Student: The target is an acyl-CoA thioesterase domain-containing protein from Rhodococcus, and the binder is a nanobody of 123 residues. Each chain is numbered sequentially from its first residue.
Target sequence: MATPPEFDVWIRLLTDLDFTAQERAAVLLDALPPGLFATLTMPVAIPTIEFTAHFTPEHLTADPRTLSPWYRLRHGTAWATDTLCVDESELFDSTGRLAARARQLRRILS
Starting nanobody: QVQLQESGGGLVQAGGSLRLSCTTSGLTSSIKGISWFRQAPGEEREFVGAIILSDGSADYADSVKGRFTISRDNAKNTFYLQMNSLKTEDTAVYYCAAAGKIAINSDRFYAYWGQGTQVTVSS

Predicted complex (target, then binder):
Amino acid sequence: MATPPEFDVWIRLLTDLDFTAQERAAVLLDALPPGLFATLTMPVAIPTIEFTAHFTPEHLTADPRTLSPWYRLRHGTAWATDTLCVDESELFDSTGRLAARARQLRRILS
Amino acid sequence: QVQLQESGGGLVQAGGSLRLSCTTSGLTSSIKGISWFRQAPGEEREFVGAIILSDGSADYADSVKGRFTISRDNAKNTFYLQMNSLKTEDTAVYYCAAAGKIAINSDRFYAYWGQGTQVTVSS
């Protein structure tokens, strides 16, 4: 495998003027395709079954206008079978502090 | 159909300036930003910066902050990359790309690209 099933990127929303910090983080946690897509050569439908996110206290109470809109997102497939996969994500603010974590169970359709 | 074309590249001495243009056509309402990337020989494409179409604000990679400025013309169909205080490590092919709801520092997530314009900075 030449590419691991993960992404490690800087990302921001371009249209988030009315979002709370929590809403911004939640949208970003779900912004990338499954980590498995780093290894695939063609699109495969992988709908979400379950998505759970946990936010640090700073993002529950922060004014998004005081925060940099840029986040580092580490997003990858933790494990997979032929029909299911679990993605795990870590979202860090621009200063390197953890903002949120997520876990997403997906169905792999062929 | 979304189309982008870069122009304005060339040869320039270190310390000099150059302005690149990205001429766009067919931008839909779903396009919310224009990102600039560059690629030096043998390297991956590197994020340079992005401009948000709704308010004209821009963000920059750390390597170019304070030296590069992104702007949009009055007709709103051309975007500029003003490059000042150029260094030899700025030598690259420069590309513009259209962004939807997100901007990302990885070229893997953009569907619409220009063909690129060469910038060469000599010492």
How does this starting design sit on the target?

Tutor: Mostly through CDR3, which runs alongside the target stretch from W10 to L14. The backbones of the binder's K101, A103 and N105 hydrogen-bond with the backbones of the target's L14, R12 and W10. Between them, I102 rests against I11, L13 and A31, and I104 against V9 and I11. Further along, F109 meets F7, L32 and P33. CDR1 gives K32, lying on L14 and T15. CDR2 gives I52, near R12 and L14, and D59, which forms a salt bridge with R12 and reaches W70. F47, in the framework, also touches W70. Keep in mind that all of this, structures and binding outcomes alike, is computed by a model; none of it is measured.

Student: Take the variant I102R/R108Y, with both mutations in CDR3. What happens?

Tutor: The modelled interaction gets much weaker, so the starting design remains the parent. In the parent, I102 sits among the target's I11, L13 and A31, while R108 only grazes F7 and A38. The model finds no reliable placement for the variant, so there are no new contacts to compare. A likely reason is that R102 brings a charge into a greasy setting, though R108Y changes at the same time.

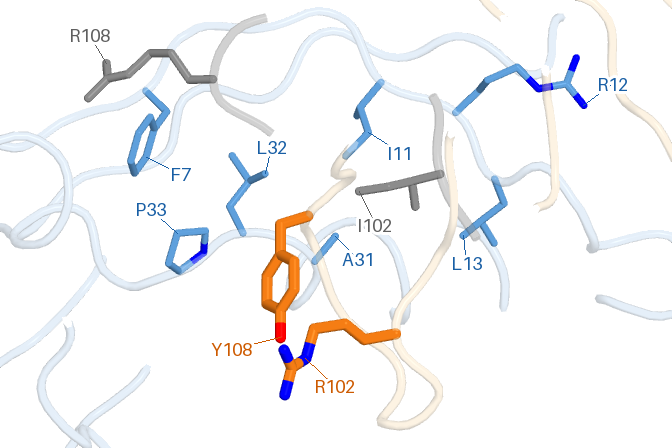
I102R and R108Y laid onto the earlier design's pose, near the target's I11, A31 and F7, with old side chains gray, new ones orange and target residues blue. Only one of the repeated predictions is pictured each time, with dashes for its possible hydrogen bonds; the discussion ignores those that don't recur across predictions.

Student: Next is N105D alone, also in CDR3. Asparagine and aspartate are almost the same shape, so does it matter?

Tutor: It does: the modelled interaction gets stronger, and N105D becomes the parent. D105 keeps the backbone pairing with the target's W10, and its side chain still hydrogen-bonds to W10's backbone. It now also lies against V9, and R108 picks up a hydrogen bond to the backbone of A38. The change is essentially one of charge, and a negative group can strengthen a hydrogen bond, which may be the source of the gain.

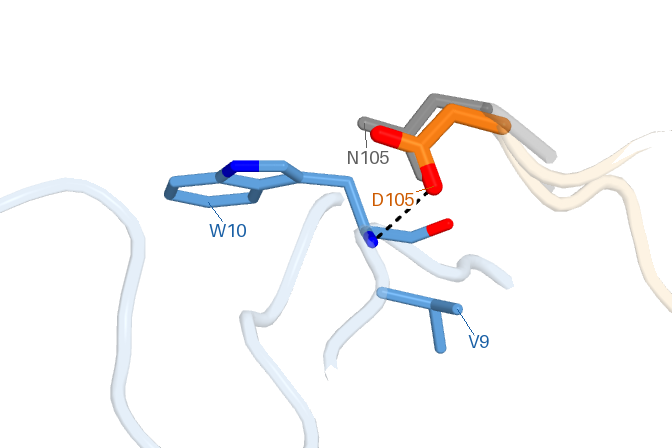
N105D beside the target's V9 and W10.

Student: On that parent, what about I102V/D105G?

Tutor: The predicted interaction becomes much weaker, and the parent stays. I102 touches I11 and A31, and D105 holds W10 and V9; the variant has no dependable pose to set against that. Glycine has no side chain to hydrogen-bond with W10's backbone, which probably hurts. Valine is also smaller than isoleucine, and the two effects can't be separated here.

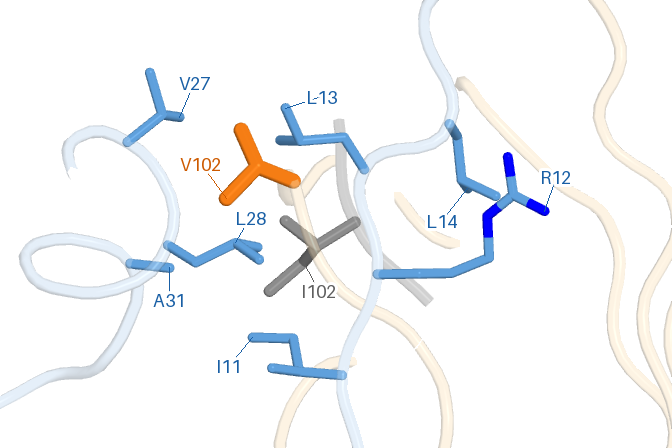
I102V laid onto the earlier design's pose, near the target's I11, L13 and A31.

Student: Now K32M in CDR1 together with D59Q in CDR2?

Tutor: Again the modelled interaction weakens greatly, and the parent is unchanged. K32 lies on the target's L14, while D59 pairs with R12 and rests on W70. The variant's placement is too uncertain to show what replaces these contacts. Both mutations remove a charge, and an uncharged glutamine can't keep the salt bridge to R12, but the test doesn't show which loss matters.

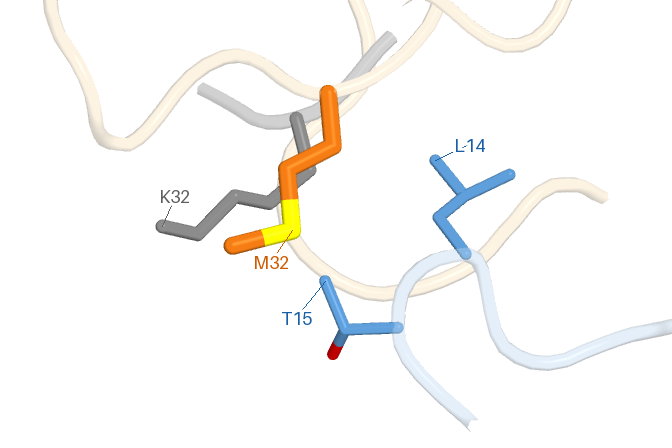
K32M near the target's L14 and T15.

Student: Then D105L by itself?

Tutor: This single mutation makes the predicted interaction much weaker, so D105 stays in the parent. D105 uses its side chain to hydrogen-bond to W10's backbone, as well as touching V9 and W10. Leucine is greasy and can't make that hydrogen bond, which is a plausible reason for the drop. The model gives no trustworthy pose for L105.

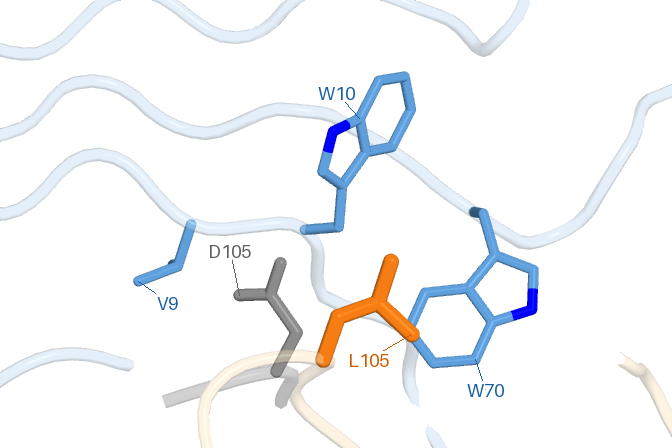
D105L near the target's V9, W10 and W70.

Student: What if K101P and A103L go in together, both in CDR3?

Tutor: The modelled interaction gets stronger, and this variant is the new parent. P101 keeps the backbone hydrogen bond with the target's L14, and L103 keeps its own with R12. L103 also touches L14 and W70, as A103 does, but with a larger greasy side chain, which may suit those two residues better. R108 loses its hydrogen bond to A38's backbone, evidently a tolerable cost. The two mutations share the credit, since neither is tested alone.

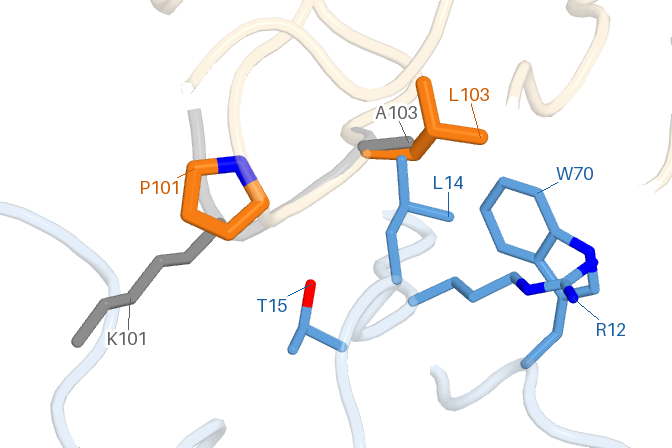
K101P and A103L near the target's R12, L14 and W70.

Student: How about I52F/D59S in CDR2 with R108K in CDR3?

Tutor: It comes out much weaker in the model, and the parent holds. F52 still rests on L14 but leaves R12. S59 keeps its hydrogen bond and contact with W70 but gives up the salt bridge with R12. K108 has no lasting contact, where R108 at least brushes T3, F7, F37 and A38. L103 does gain contact with R12. The overall picture is of a looser fit around R12, but three mutations at once leave the cause open.

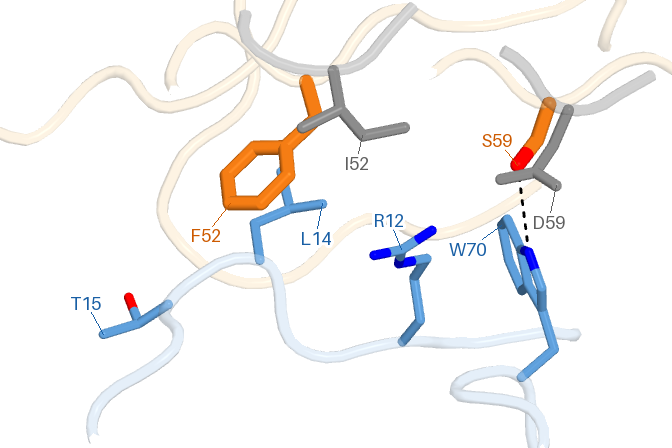
I52F and D59S near the target's R12, L14 and W70.

Student: And G33K in CDR1 with G100F and D105G in CDR3?

Tutor: The predicted interaction falls off sharply, and the parent stays put. G33 and G100 both skim the target's L14, and D105 is the residue gripping W10. No firm pose emerges for the variant. D105G again removes the side chain that bonds to W10's backbone, while the other two add bulk where glycine leaves room, so any of the three could be responsible.

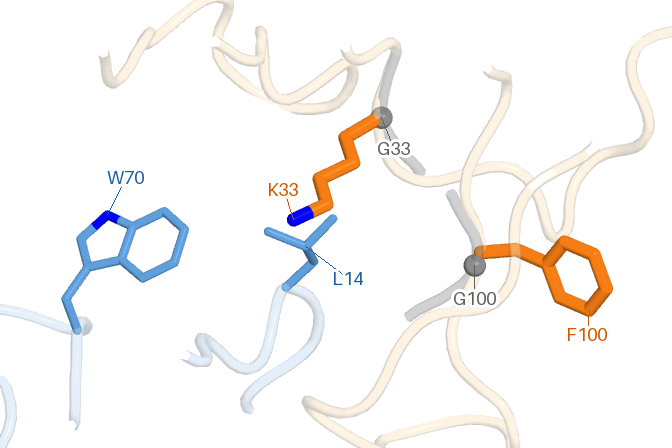
G33K and G100F laid onto the earlier design's pose, near the target's L14 and W70.

Student: Now G56D/D59K in CDR2 plus I104V in CDR3. Doesn't D59K throw away the salt bridge?

Tutor: It does, yet the modelled interaction gets stronger, and this variant becomes the parent. K59 gives up the salt bridge with R12 and the hydrogen bond to W70, and lies against W10 and W70 instead. V104 keeps the contacts with V9 and I11, D56 touches nothing steadily, and I52 lets go of R12. Lysine's long, positively charged side chain can suit aromatic rings, which may help. The contacts alone don't settle it, and the three mutations can't be told apart.

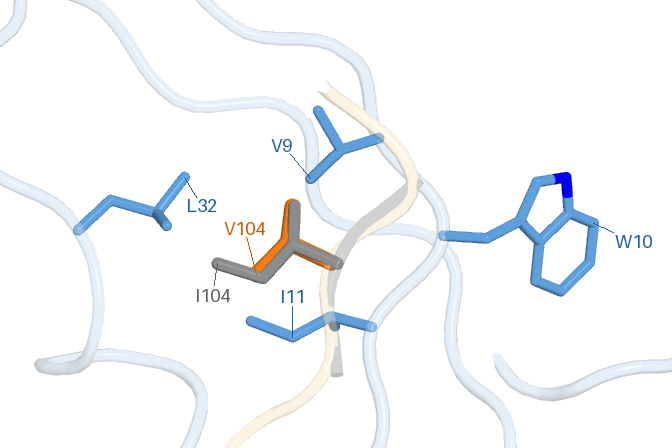
I104V near the target's V9, W10 and I11.

Student: S57W in CDR2, with L103E and R108F in CDR3?

Tutor: The modelled interaction becomes much weaker, so nothing carries forward. L103 lies on the target's L14 and W70, R108 now rests on F7 and A38, and S57 just grazes R12. The variant's pose is unreliable. Glutamate puts a negative charge where a greasy leucine sits, the most obvious mismatch, though it isn't tested alone.

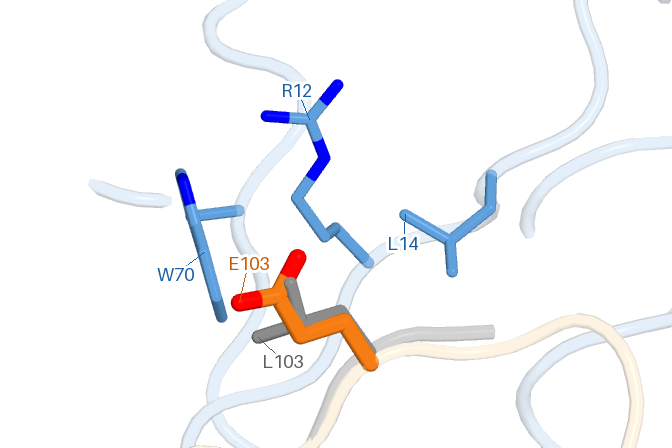
L103E near the target's R12, L14 and W70.

Student: G33P in CDR1 with I102V in CDR3?

Tutor: Much weaker again in the prediction, and the parent is kept. G33 only skims L14, while I102 touches I11 and A31. With no settled pose, the new contacts are unknown. Valine is a little smaller than isoleucine and may fill that spot less well, but proline's stiffness at position 33 could equally be to blame.

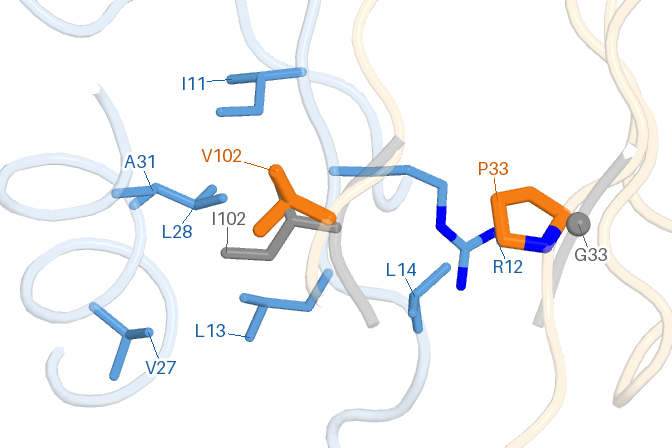
G33P and I102V near the target's I11, L14 and A31.

Student: G33H in CDR1, with R108Y and F109P in CDR3?

Tutor: The predicted interaction weakens by a wide margin, and the parent remains. F109 lies against F7, L32 and P33, and R108 against F7 and A38. The model can't place the variant securely. F109P gives up an aromatic ring in greasy surroundings, a reasonable suspect among three simultaneous mutations.

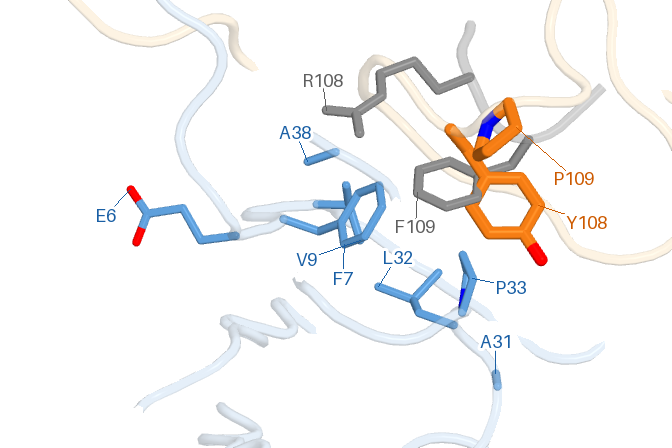
R108Y and F109P near the target's F7, L32, P33 and A38.

Student: I52V in CDR2 with V104R in CDR3?

Tutor: That makes the modelled interaction much weaker, and the parent stands. V52 keeps L14 and even adds R12. R104 holds on to I11 and gains a hydrogen bond to A31's backbone, but loses V9. Placing a charge among greasy residues probably costs more than the new hydrogen bond returns, though I52V may contribute.

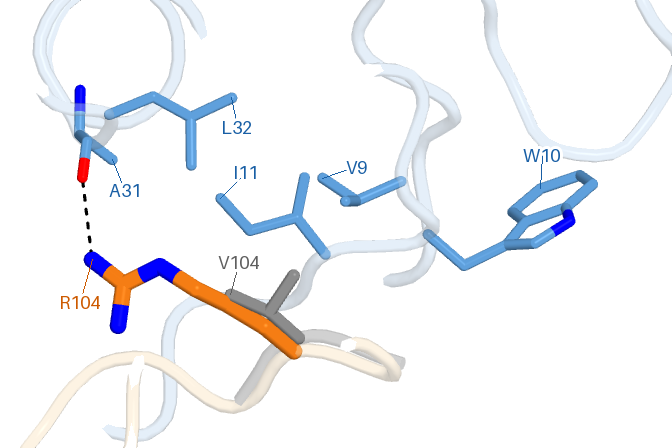
V104R near the target's V9, I11 and A31.

Student: What does I102H do alone?

Tutor: On its own it leaves the predicted interaction much weaker, so I102 stays. H102 still touches I11 and A31, and adds a hydrogen bond to A31's backbone. Elsewhere, K59 drops W10 and D105 drops V9. Histidine is more polar than isoleucine, which may make it a poorer partner for this greasy patch.

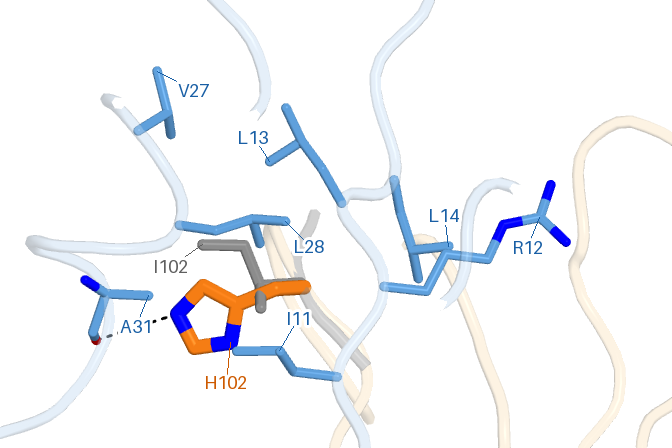
I102H near the target's I11, L13 and A31.

Student: I52L and K59R in CDR2, plus G100R in CDR3?

Tutor: The modelled interaction gets much weaker, and the parent is retained. I52 sits on L14, K59 on W10 and W70, and G100 just brushes L14. The variant has no clear pose. The first two mutations are conservative, so the bulky, charged R100 beside L14 may be the larger disturbance, but that is only a guess.

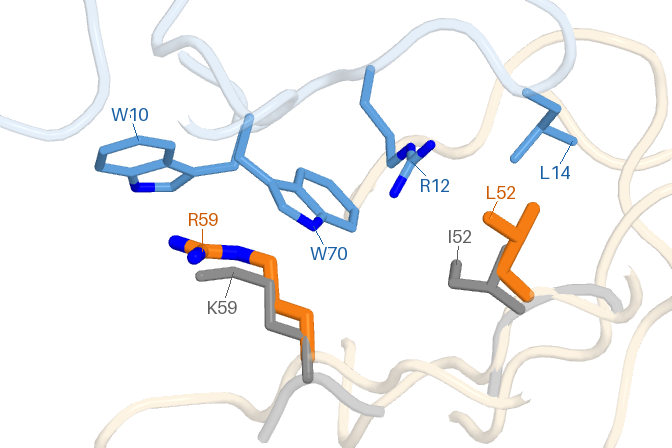
I52L and K59R near the target's W10, R12, L14 and W70.

Student: K59L in CDR2, with S106N and F109I in CDR3?

Tutor: Here the modelled interaction gets weaker, by a smaller margin than in most of the failures, and the parent stays. L59 keeps W70 but loses W10. I109 loses F7 and only skims A31, L32 and P33. N106 gains V9 and L103 gains R12, without rescuing the result. Losing the aromatic ring at 109 fits the weaker grip there, though the three effects are mixed.

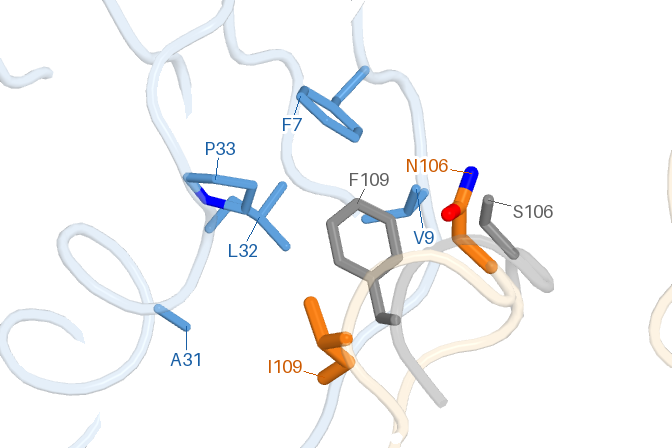
S106N and F109I near the target's F7, V9, L32 and P33.

Student: Last, K32I in CDR1 with P101S in CDR3?

Tutor: The predicted interaction drops steeply, and the parent is unchanged. Yet I32 still lies on L14, S101 keeps its backbone hydrogen bond with L14, and I52 even gains R12. The contacts don't explain this result.

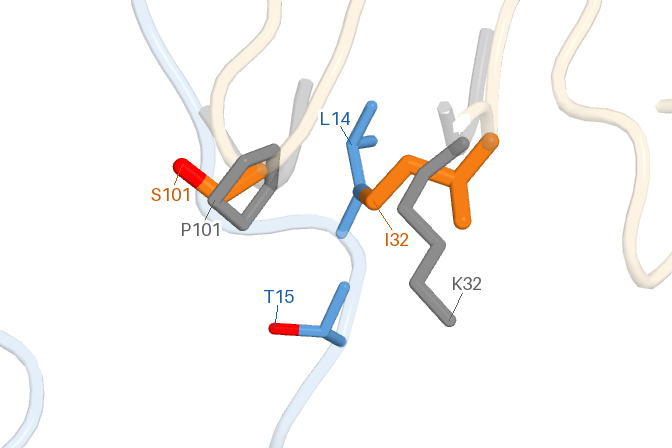
K32I and P101S near the target's L14 and T15.

Student: So which design ends up best?

Tutor: The G56D/D59K/I104V variant, which also carries N105D, K101P and A103L. Its modelled interaction is much stronger than the starting design's, and its predicted interface is held with moderate confidence.
Final nanobody: QVQLQESGGGLVQAGGSLRLSCTTSGLTSSIKGISWFRQAPGEEREFVGAIILSDDSAKYADSVKGRFTISRDNAKNTFYLQMNSLKTEDTAVYYCAAAGPILVDSDRFYAYWGQGTQVTVSS

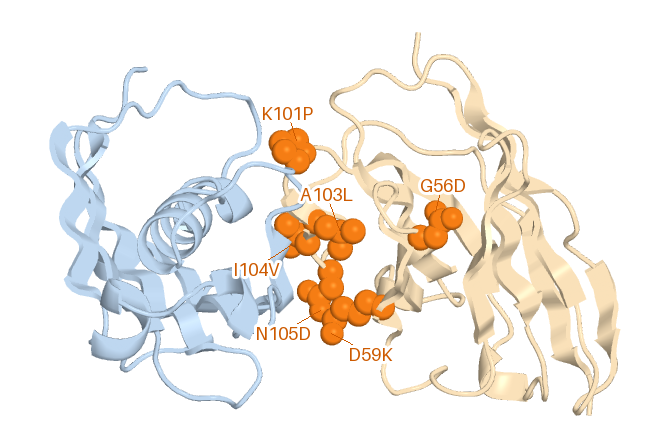
The whole final complex, with the target pale blue, the binder pale orange and the side chains that differ from the start as orange spheres.

Student: What does this target want from a binder, then?

Tutor: The predictions favor a CDR3 that pairs its backbone with W10, R12 and L14 of the target. The clearest side-chain lesson is at 105: aspartate beats asparagine, and leucine alone is much worse. At 102, keep isoleucine against I11 and A31; histidine alone fails, and arginine and valine fail in combinations.

The rest is less certain, because the mutations come in groups. Leucine at 103 suits L14 and W70, and a small greasy residue at 104 suits V9 and I11; a charge at either spot appears in much weaker variants. Proline at 101 arrives with L103 in a stronger one. Lysine at 59, against W10 and W70, is part of the best design, while glutamine, serine, arginine and leucine there all appear in weaker variants. Keeping K32, I52, R108 and the aromatic F109 is also favored, as is leaving glycine at 33 and 100, close to L14.

Avoid putting charge into the greasy patch, and don't judge by contact counts alone: some variants keep or gain contacts and are still predicted to bind much more weakly.